Researcher: The target is a DUF4031 domain-containing protein: MTVYVDDARIPARVGRLSSTWSHLFADTQDELHQFASRLGLRRSWFQDPTKTGKPFKAKPGSRAAQNWHYDVTEGKRRQAVALGAVEVSSREAVAIIDARHRAAMESAPAQGESA
The starting nanobody is: QLQLVESGGGLVQAGGSLRLSCTASGRSYFMGWFRQGPGKEREFVALIDVGDGDTYYADSVKGRFTISRDNAKNTLYLQMNSLKSEDTAVYYCAATRGYGSEEAEFAYWGKGTRVTVSS

Co-folded model of the target and the binder:
């Protein structure tokens, strides 16, 4: 069971304030949701690319569909690491997502994304 | 730092076609086209996942525009057919730093190329 936080630190503005966002993800969605709850994130903040994706919703079975995550500020990122999340670079995060997608493609698709 | 340079914009009659190109100085995970029309906010047009080749389009351009990529030349294309006056805009090539595909994830932007569709 491993939870990851990347180093994307994407600049964003919320009203007049500037902030950065990185991605919190995990080996499974259940682990991610449990960890996010411990971190004080609301379930409604979960980003499922097939449902909440903007500017587009990812196709089921696509590589983009594997990028489910929570967005975290720098402060929440530090708290995640203190709670045991493994820091990964953006390159490492992509490698994890690529491996997840390859595993899903090798399995016969059923009703959705599972690996 | 990824550099993106668009070309191919111009004046074209309604119903006509135009092909935009964007040369990139390196690889990215998602590349795409956005546009900003007169008095409008910037909007998504098309996106390609560099890894698996999946493509995504705004509803307003589906069936008319085709995004593609030449991996060897590291060049992104937008073929625009059946052009309408509402397609008039500055078109921007954009690329992500990481795996995210939301607009905020696009860290690299070209300067844009102008497309004008006359009636």
């Amino acid at each position: 069971m491993t939870v990851y936080v990347d180093d994307a630190r994407i600049p964003a503005r919320v009203g007049r304030l500037s902030s950065t966002w990185s991605h919190l993800f995990a080996d499974t969605q259940d682990e991610l949701h449990q960890f996010a709850s411990r971190l004080g994130l609301r379930r409604s903040w979960f980003q499922d690319p097939t449902k909440t994706g903007k500017p587009f919703k990812a196709k089921p079975g696509s590589r983009a569909a594997q990028n489910w995550h929570y967005d975290v500020t720098e402060g929440k990122r530090r708290q995640a690491v203190a709670l045991g999340a493994v820091e990964v670079s953006s390159r490492e995060a992509v490698a994890i997502i690529d491996a997840r997608h390859r595993a899903a493609m090798e399995s016969a698709p059923a009703q959705g994304e599972s690996a | 730092q990824l550099q993106l340079v668009e070309s191919g914009g111009g004046l074209v009659q309604a119903g006509g076609s135009l092909r935009l190109s964007c040369t990139a100085s390196g690889r990215s995970y998602f590349m795409g086209w956005f546009r900003q029309g007169p008095g409008k906010e910037r909007e998504f047009v098309a996106l390609i996942d560099v890894g698996d080749g999946d493509t995504y389009y705004a509803d307003s351009v589906k069936g008319r525009f085709t995004i593609s990529r030449d991996n060897a030349k590291n060049t992104l294309y937008l073929q625009m057919n059946s052009l309408k006056s509402e397609d008039t805009a500055v078109y921007y090539c954009a690329a992500t730093r990481g795996y995210g595909s939301e607009e905020a994830e696009f860290a690299y932007w070209g300067k844009g190329t102008r497309v004008t569709v006359s009636s």

Modeller: All structures and binding outcomes here come from computed models of the complex, not from measurements.

Researcher: Are the binder edits Y56->W and E102->T expected to increase affinity?

Modeller: No; a large decrease is expected. Binder Y56 originally rests against target F56, A58 and K59, while binder E102 sits near the like-charged target D71. The variant has no reliable placement, so its contacts offer no explanation.

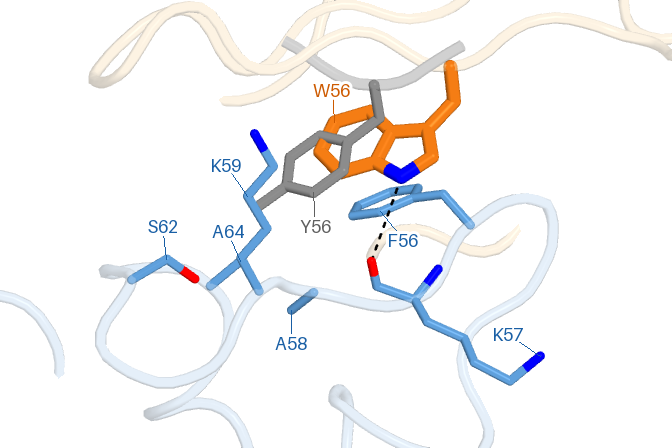
Y56->W near target F56, A58 and K59, with the old side chain gray, the new one orange and target residues blue. Throughout, dashed lines are the polar contacts of just the one model drawn; the text counts only contacts that most of the models share.

Researcher: Characterise the binding outcome of Y56->D with E102->L.

Modeller: Predicted binding is greatly impaired, again without a trustworthy pose. Losing the ring that lies against target F56 may outweigh any relief of repulsion from target D71.

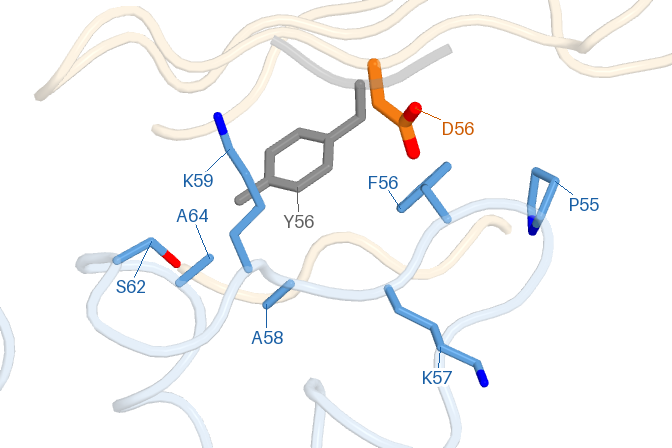
Y56->D near target F56, A58 and K59.

Researcher: If the Y99->F variant were made, would it lose grip?

Modeller: No, its predicted grip tightens, and it becomes the incumbent. Tyrosine hydrogen-bonds to target R63. Phenylalanine instead settles among target H23, F25, N67, H69, A93 and I97, with a backbone hydrogen bond to N67. Dropping the hydroxyl probably suits this partly hydrophobic pocket.

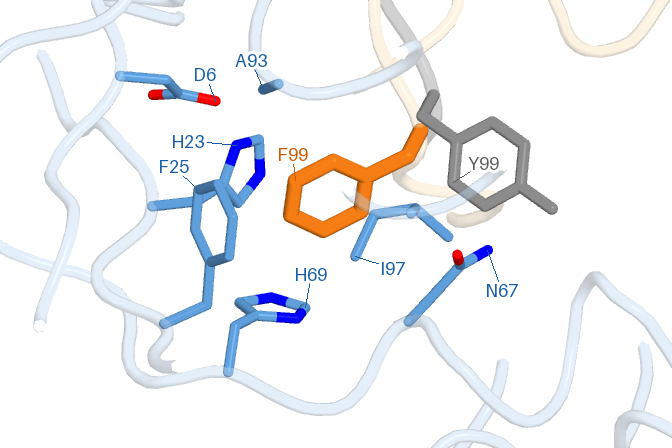
Y99->F among target H23, F25, N67 and I97.

Researcher: Is R97->S worse at binding than the incumbent?

Modeller: No, they are predicted to be comparable, and the incumbent stays. Arginine's hydrogen bond to the target A8 backbone gives way to a glancing contact with target S90. A new bond from binder Y56 to target S62 may compensate.

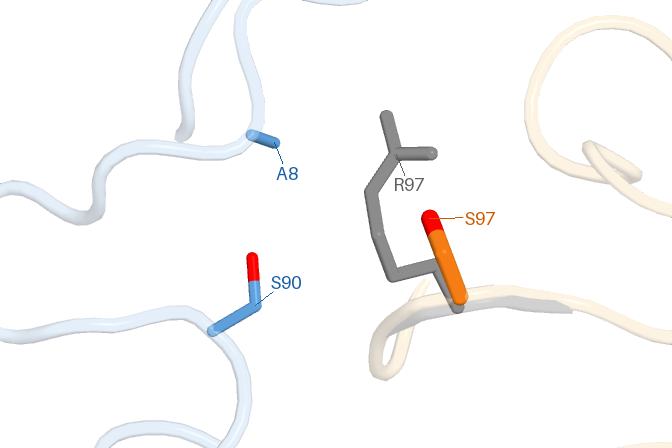
R97->S beside target A8 and S90.

Researcher: Would G51->I with F99->Y raise or lower binding?

Modeller: Lower it, the models predict. Isoleucine adds packing against target R63, but binder Y29 loses its hydrogen bonds to target R63 and N67. The restored tyrosine bonds to target D6 and H23 yet leaves F25 and H69, perhaps a poor trade.

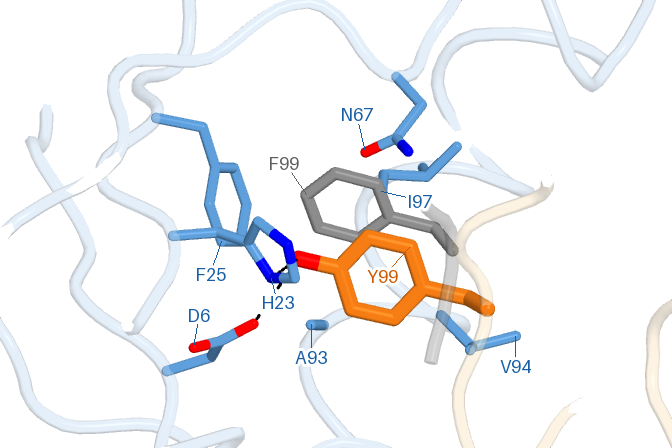
F99->Y among target D6, H23 and F25.

Researcher: Are Y29->R and S101->Y expected to increase affinity?

Modeller: Yes, an increase is expected, and both carry forward. Arginine gives up packing on target V94 but forms a salt bridge with D98, despite the target's positive R63 nearby. Where serine meets only target F56, tyrosine also covers P49, K54, P55 and A64 and bonds to F56's backbone. Either edit could drive the gain.

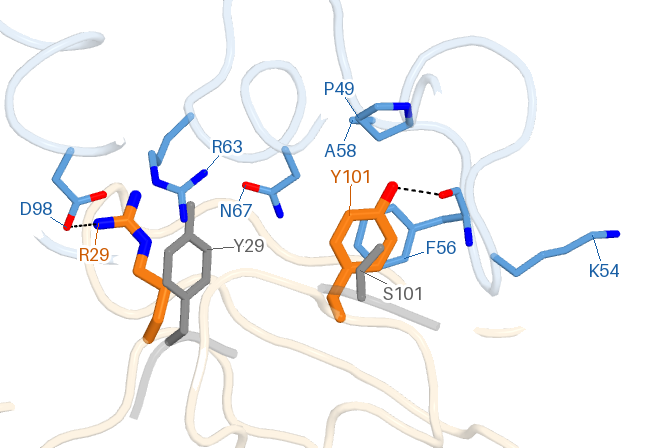
S101->Y and Y29->R with target P49, F56, R63 and D98.

Researcher: Characterise the outcome of D52->N with E105->R.

Modeller: Modelled binding is severely impaired. Binder position 52 only grazes the target either way. Arginine keeps glutamate's hydrogen bond to target H23 and adds packing on I10, while binder E102 loses target K54. These contacts hardly explain so large a drop.

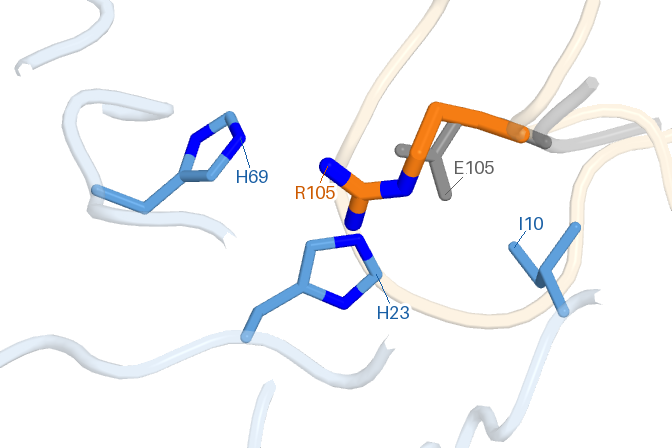
E105->R beside target I10, H23 and H69.

Researcher: Would a variant with Y56->V and E102->Y lose grip?

Modeller: Yes, its predicted grip loosens sharply. In the incumbent, binder Y56 lies against target F56 and K59, and binder E102 against target K54. The variant cannot be placed confidently; valine may be too small to replace the ring.

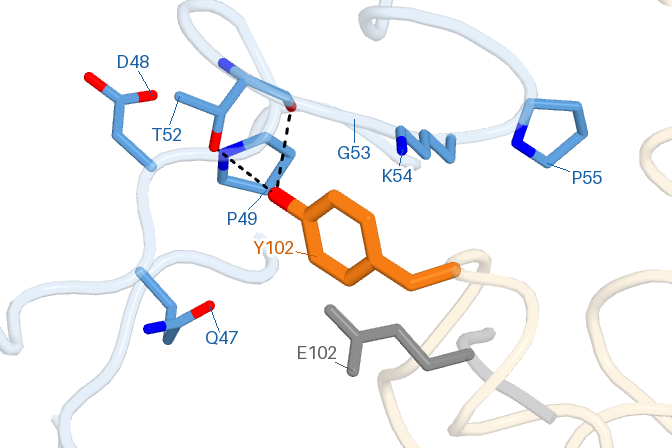
E102->Y near target Q47, P49 and K54.

Researcher: Is Y56->F with F99->L worse than the incumbent?

Modeller: Yes, far worse in the predictions. The new phenylalanine keeps target F56 but loses K59. Leucine still reaches the pocket's hydrophobic side but leaves target H23 and H69, suggesting that a flat ring fills it better, though either edit may contribute.

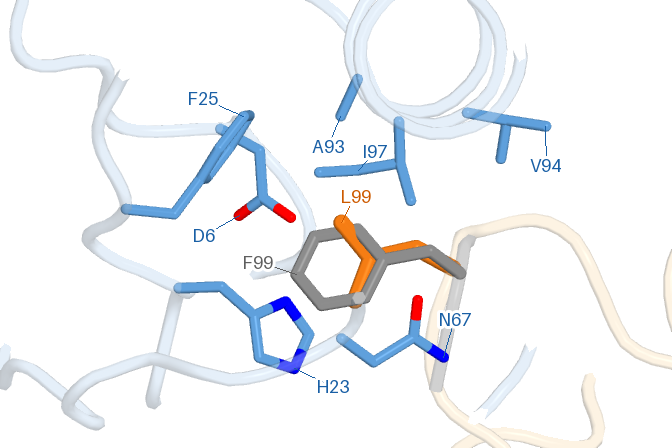
F99->L among target H23, F25, A93 and I97.

Researcher: Would E102->R with E105->D raise or lower binding?

Modeller: The pair is expected to lower it. Arginine replaces packing on target K54 with a salt bridge to target D71 and hydrogen bonds to target Q47 and H69. The shorter aspartate still bonds to target H23. These favorable-looking contacts leave the loss unexplained.

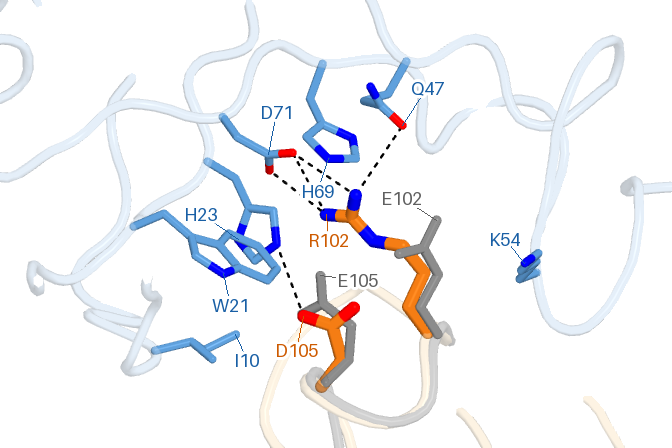
E102->R and E105->D with target H23, Q47, H69 and D71.

Researcher: Are R29->L and G100->A expected to increase affinity?

Modeller: No; a large decrease is expected. Leucine touches target R63 and V94 but forfeits the D98 salt bridge. Alanine, like glycine, makes little contact, yet neighboring binder F99 loses its backbone bond to target N67. The added methyl may distort the binder's loop.

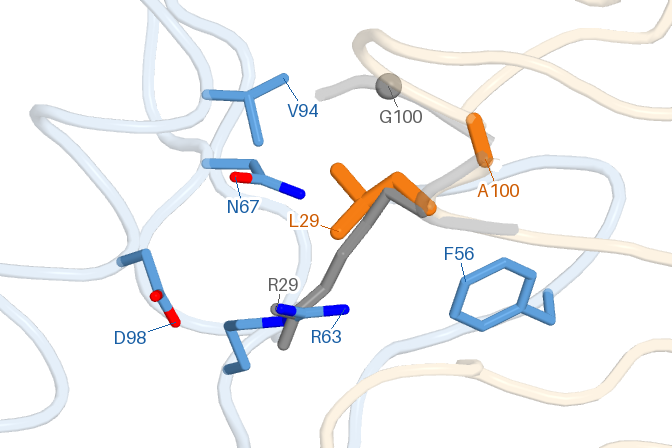
R29->L and G100->A with target F56, R63, N67 and D98.

Researcher: Characterise the outcome of F30->W with E105->R.

Modeller: Computed binding is greatly impaired. Tryptophan keeps target A64 and adds F56, while arginine again keeps target H23 and adds I10. The contacts show no clear cause, but both steps containing E105->R fare badly, which casts suspicion on that charge reversal.

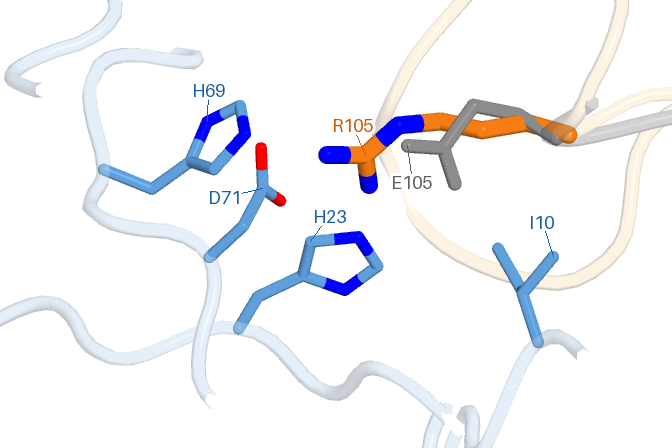
E105->R near target I10, H23 and D71.

Researcher: Would a variant with L47->Q and E102->R lose grip?

Modeller: No, its modelled grip tightens, making it the incumbent. Glutamine rests on target F56 as leucine does. Arginine leaves target K54 to pair with D71 and hydrogen-bond to H69. That charge match plausibly helps, which would implicate E105->D in the earlier loss, although L47->Q may also matter.

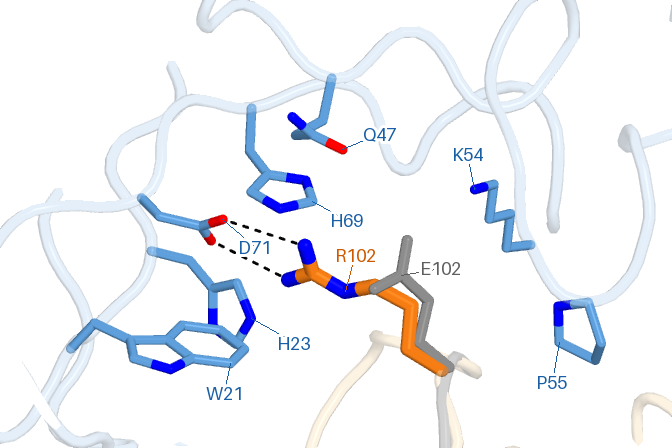
E102->R with target K54, H69 and D71.

Researcher: Is R29->S with E105->T worse than the incumbent?

Modeller: Yes, it is predicted to be much worse. Serine retains a backbone hydrogen bond with target R63 but lacks arginine's links to N67 and D98. Threonine swaps the bond to target H23 for contact with I10. Both side chains may be too short.

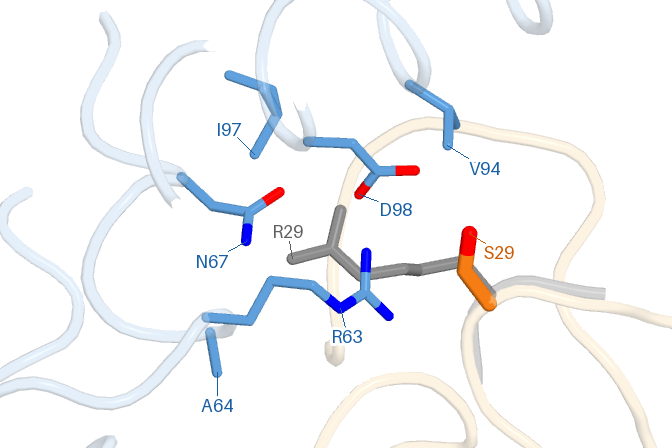
R29->S near target R63, N67 and D98.

Researcher: Would T55->S with Y56->H raise or lower binding?

Modeller: Neither; predicted binding is about the same, so the incumbent stays. Both positions lose contact with target K59, but histidine still lies against target F56, suggesting that this ring contact matters more.

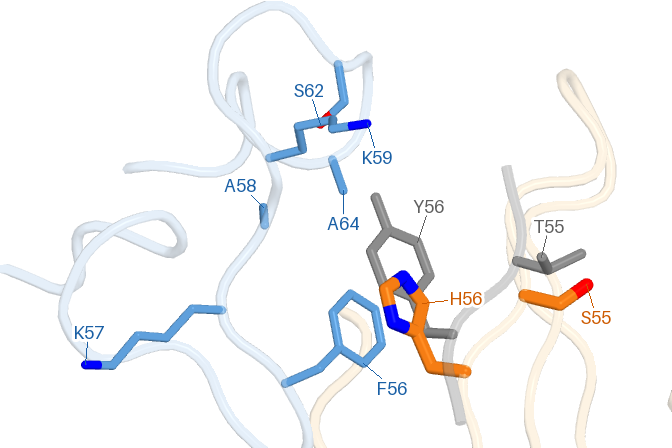
Y56->H and T55->S beside target F56 and K59.

Researcher: Is R97->Y expected to increase affinity?

Modeller: No; a steep decrease is expected. Tyrosine exchanges the bond to the target A8 backbone for packing and a hydrogen bond with target R91. Binder R29, F99 and Y101 all lose contacts, so the bulky ring may shift the interface.

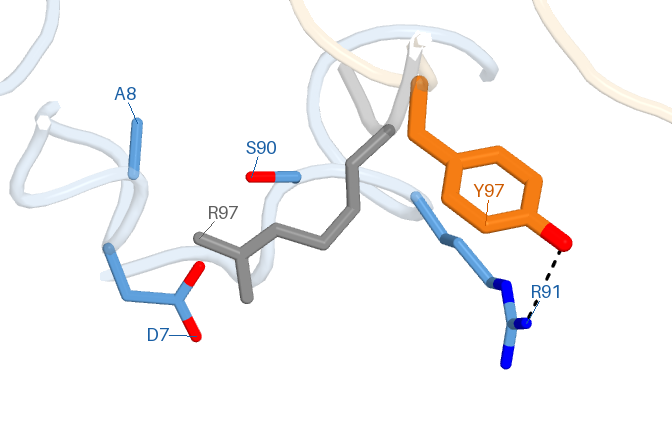
R97->Y near target A8, S90 and R91.

Researcher: Characterise the outcome of D54->Q with R97->L.

Modeller: Predicted binding is essentially unchanged, and neither edit is kept. Binder position 54 only brushes target K59 and S62 either way. Leucine trades the target A8 bond for packing on S90. Binder F99 and Y101 lose the same contacts as in the previous step, so those losses alone cannot explain tyrosine's cost.

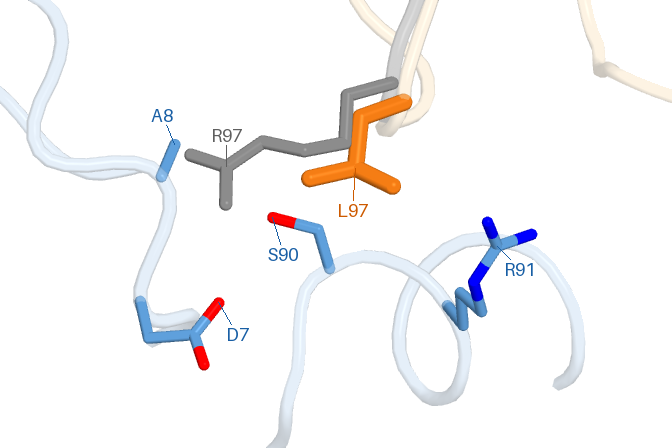
R97->L near target A8 and S90.

Researcher: Which design ranks best overall?

Modeller: The incumbent carrying Y29->R, L47->Q, Y99->F, S101->Y and E102->R, predicted to bind far better than the start: QLQLVESGGGLVQAGGSLRLSCTASGRSRFMGWFRQGPGKEREFVAQIDVGDGDTYYADSVKGRFTISRDNAKNTLYLQMNSLKSEDTAVYYCAATRGFGYREAEFAYWGKGTRVTVSS

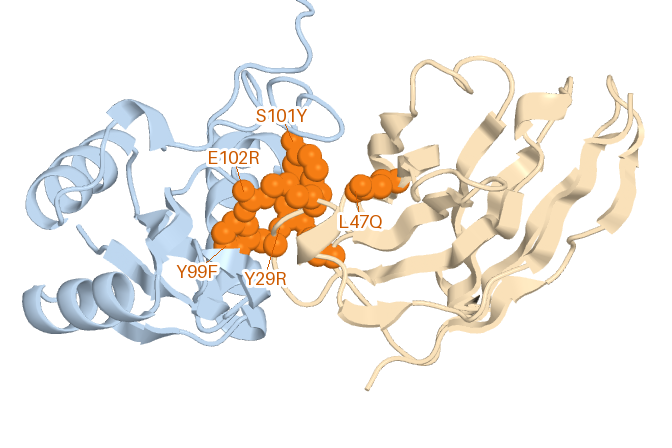
The final complex, with the target pale blue, the binder pale orange and side chains that differ from the start as orange spheres.

Researcher: What does this target want from a binder?

Modeller: The predictions favor aromatic packing supported by matched charges. The clearest preference is phenylalanine at binder 99, in the pocket lined by target H23, F25, H69 and I97. From paired edits, they also favor tyrosine at binder 101 against the target loop around P55 and F56, and arginines at binder 29 and 102 to reach target D98 and D71, respectively.

They favor keeping tyrosine or histidine at binder 56, glycine at 100 and glutamate at 105, while glutamine fits at 47. Binder 97 tolerates serine or leucine, but tyrosine there is best avoided. So, on less direct evidence, are leucine or tyrosine at 99, arginine at 105, and tryptophan, aspartate or valine at 56. Extra contacts alone do not ensure better predicted binding.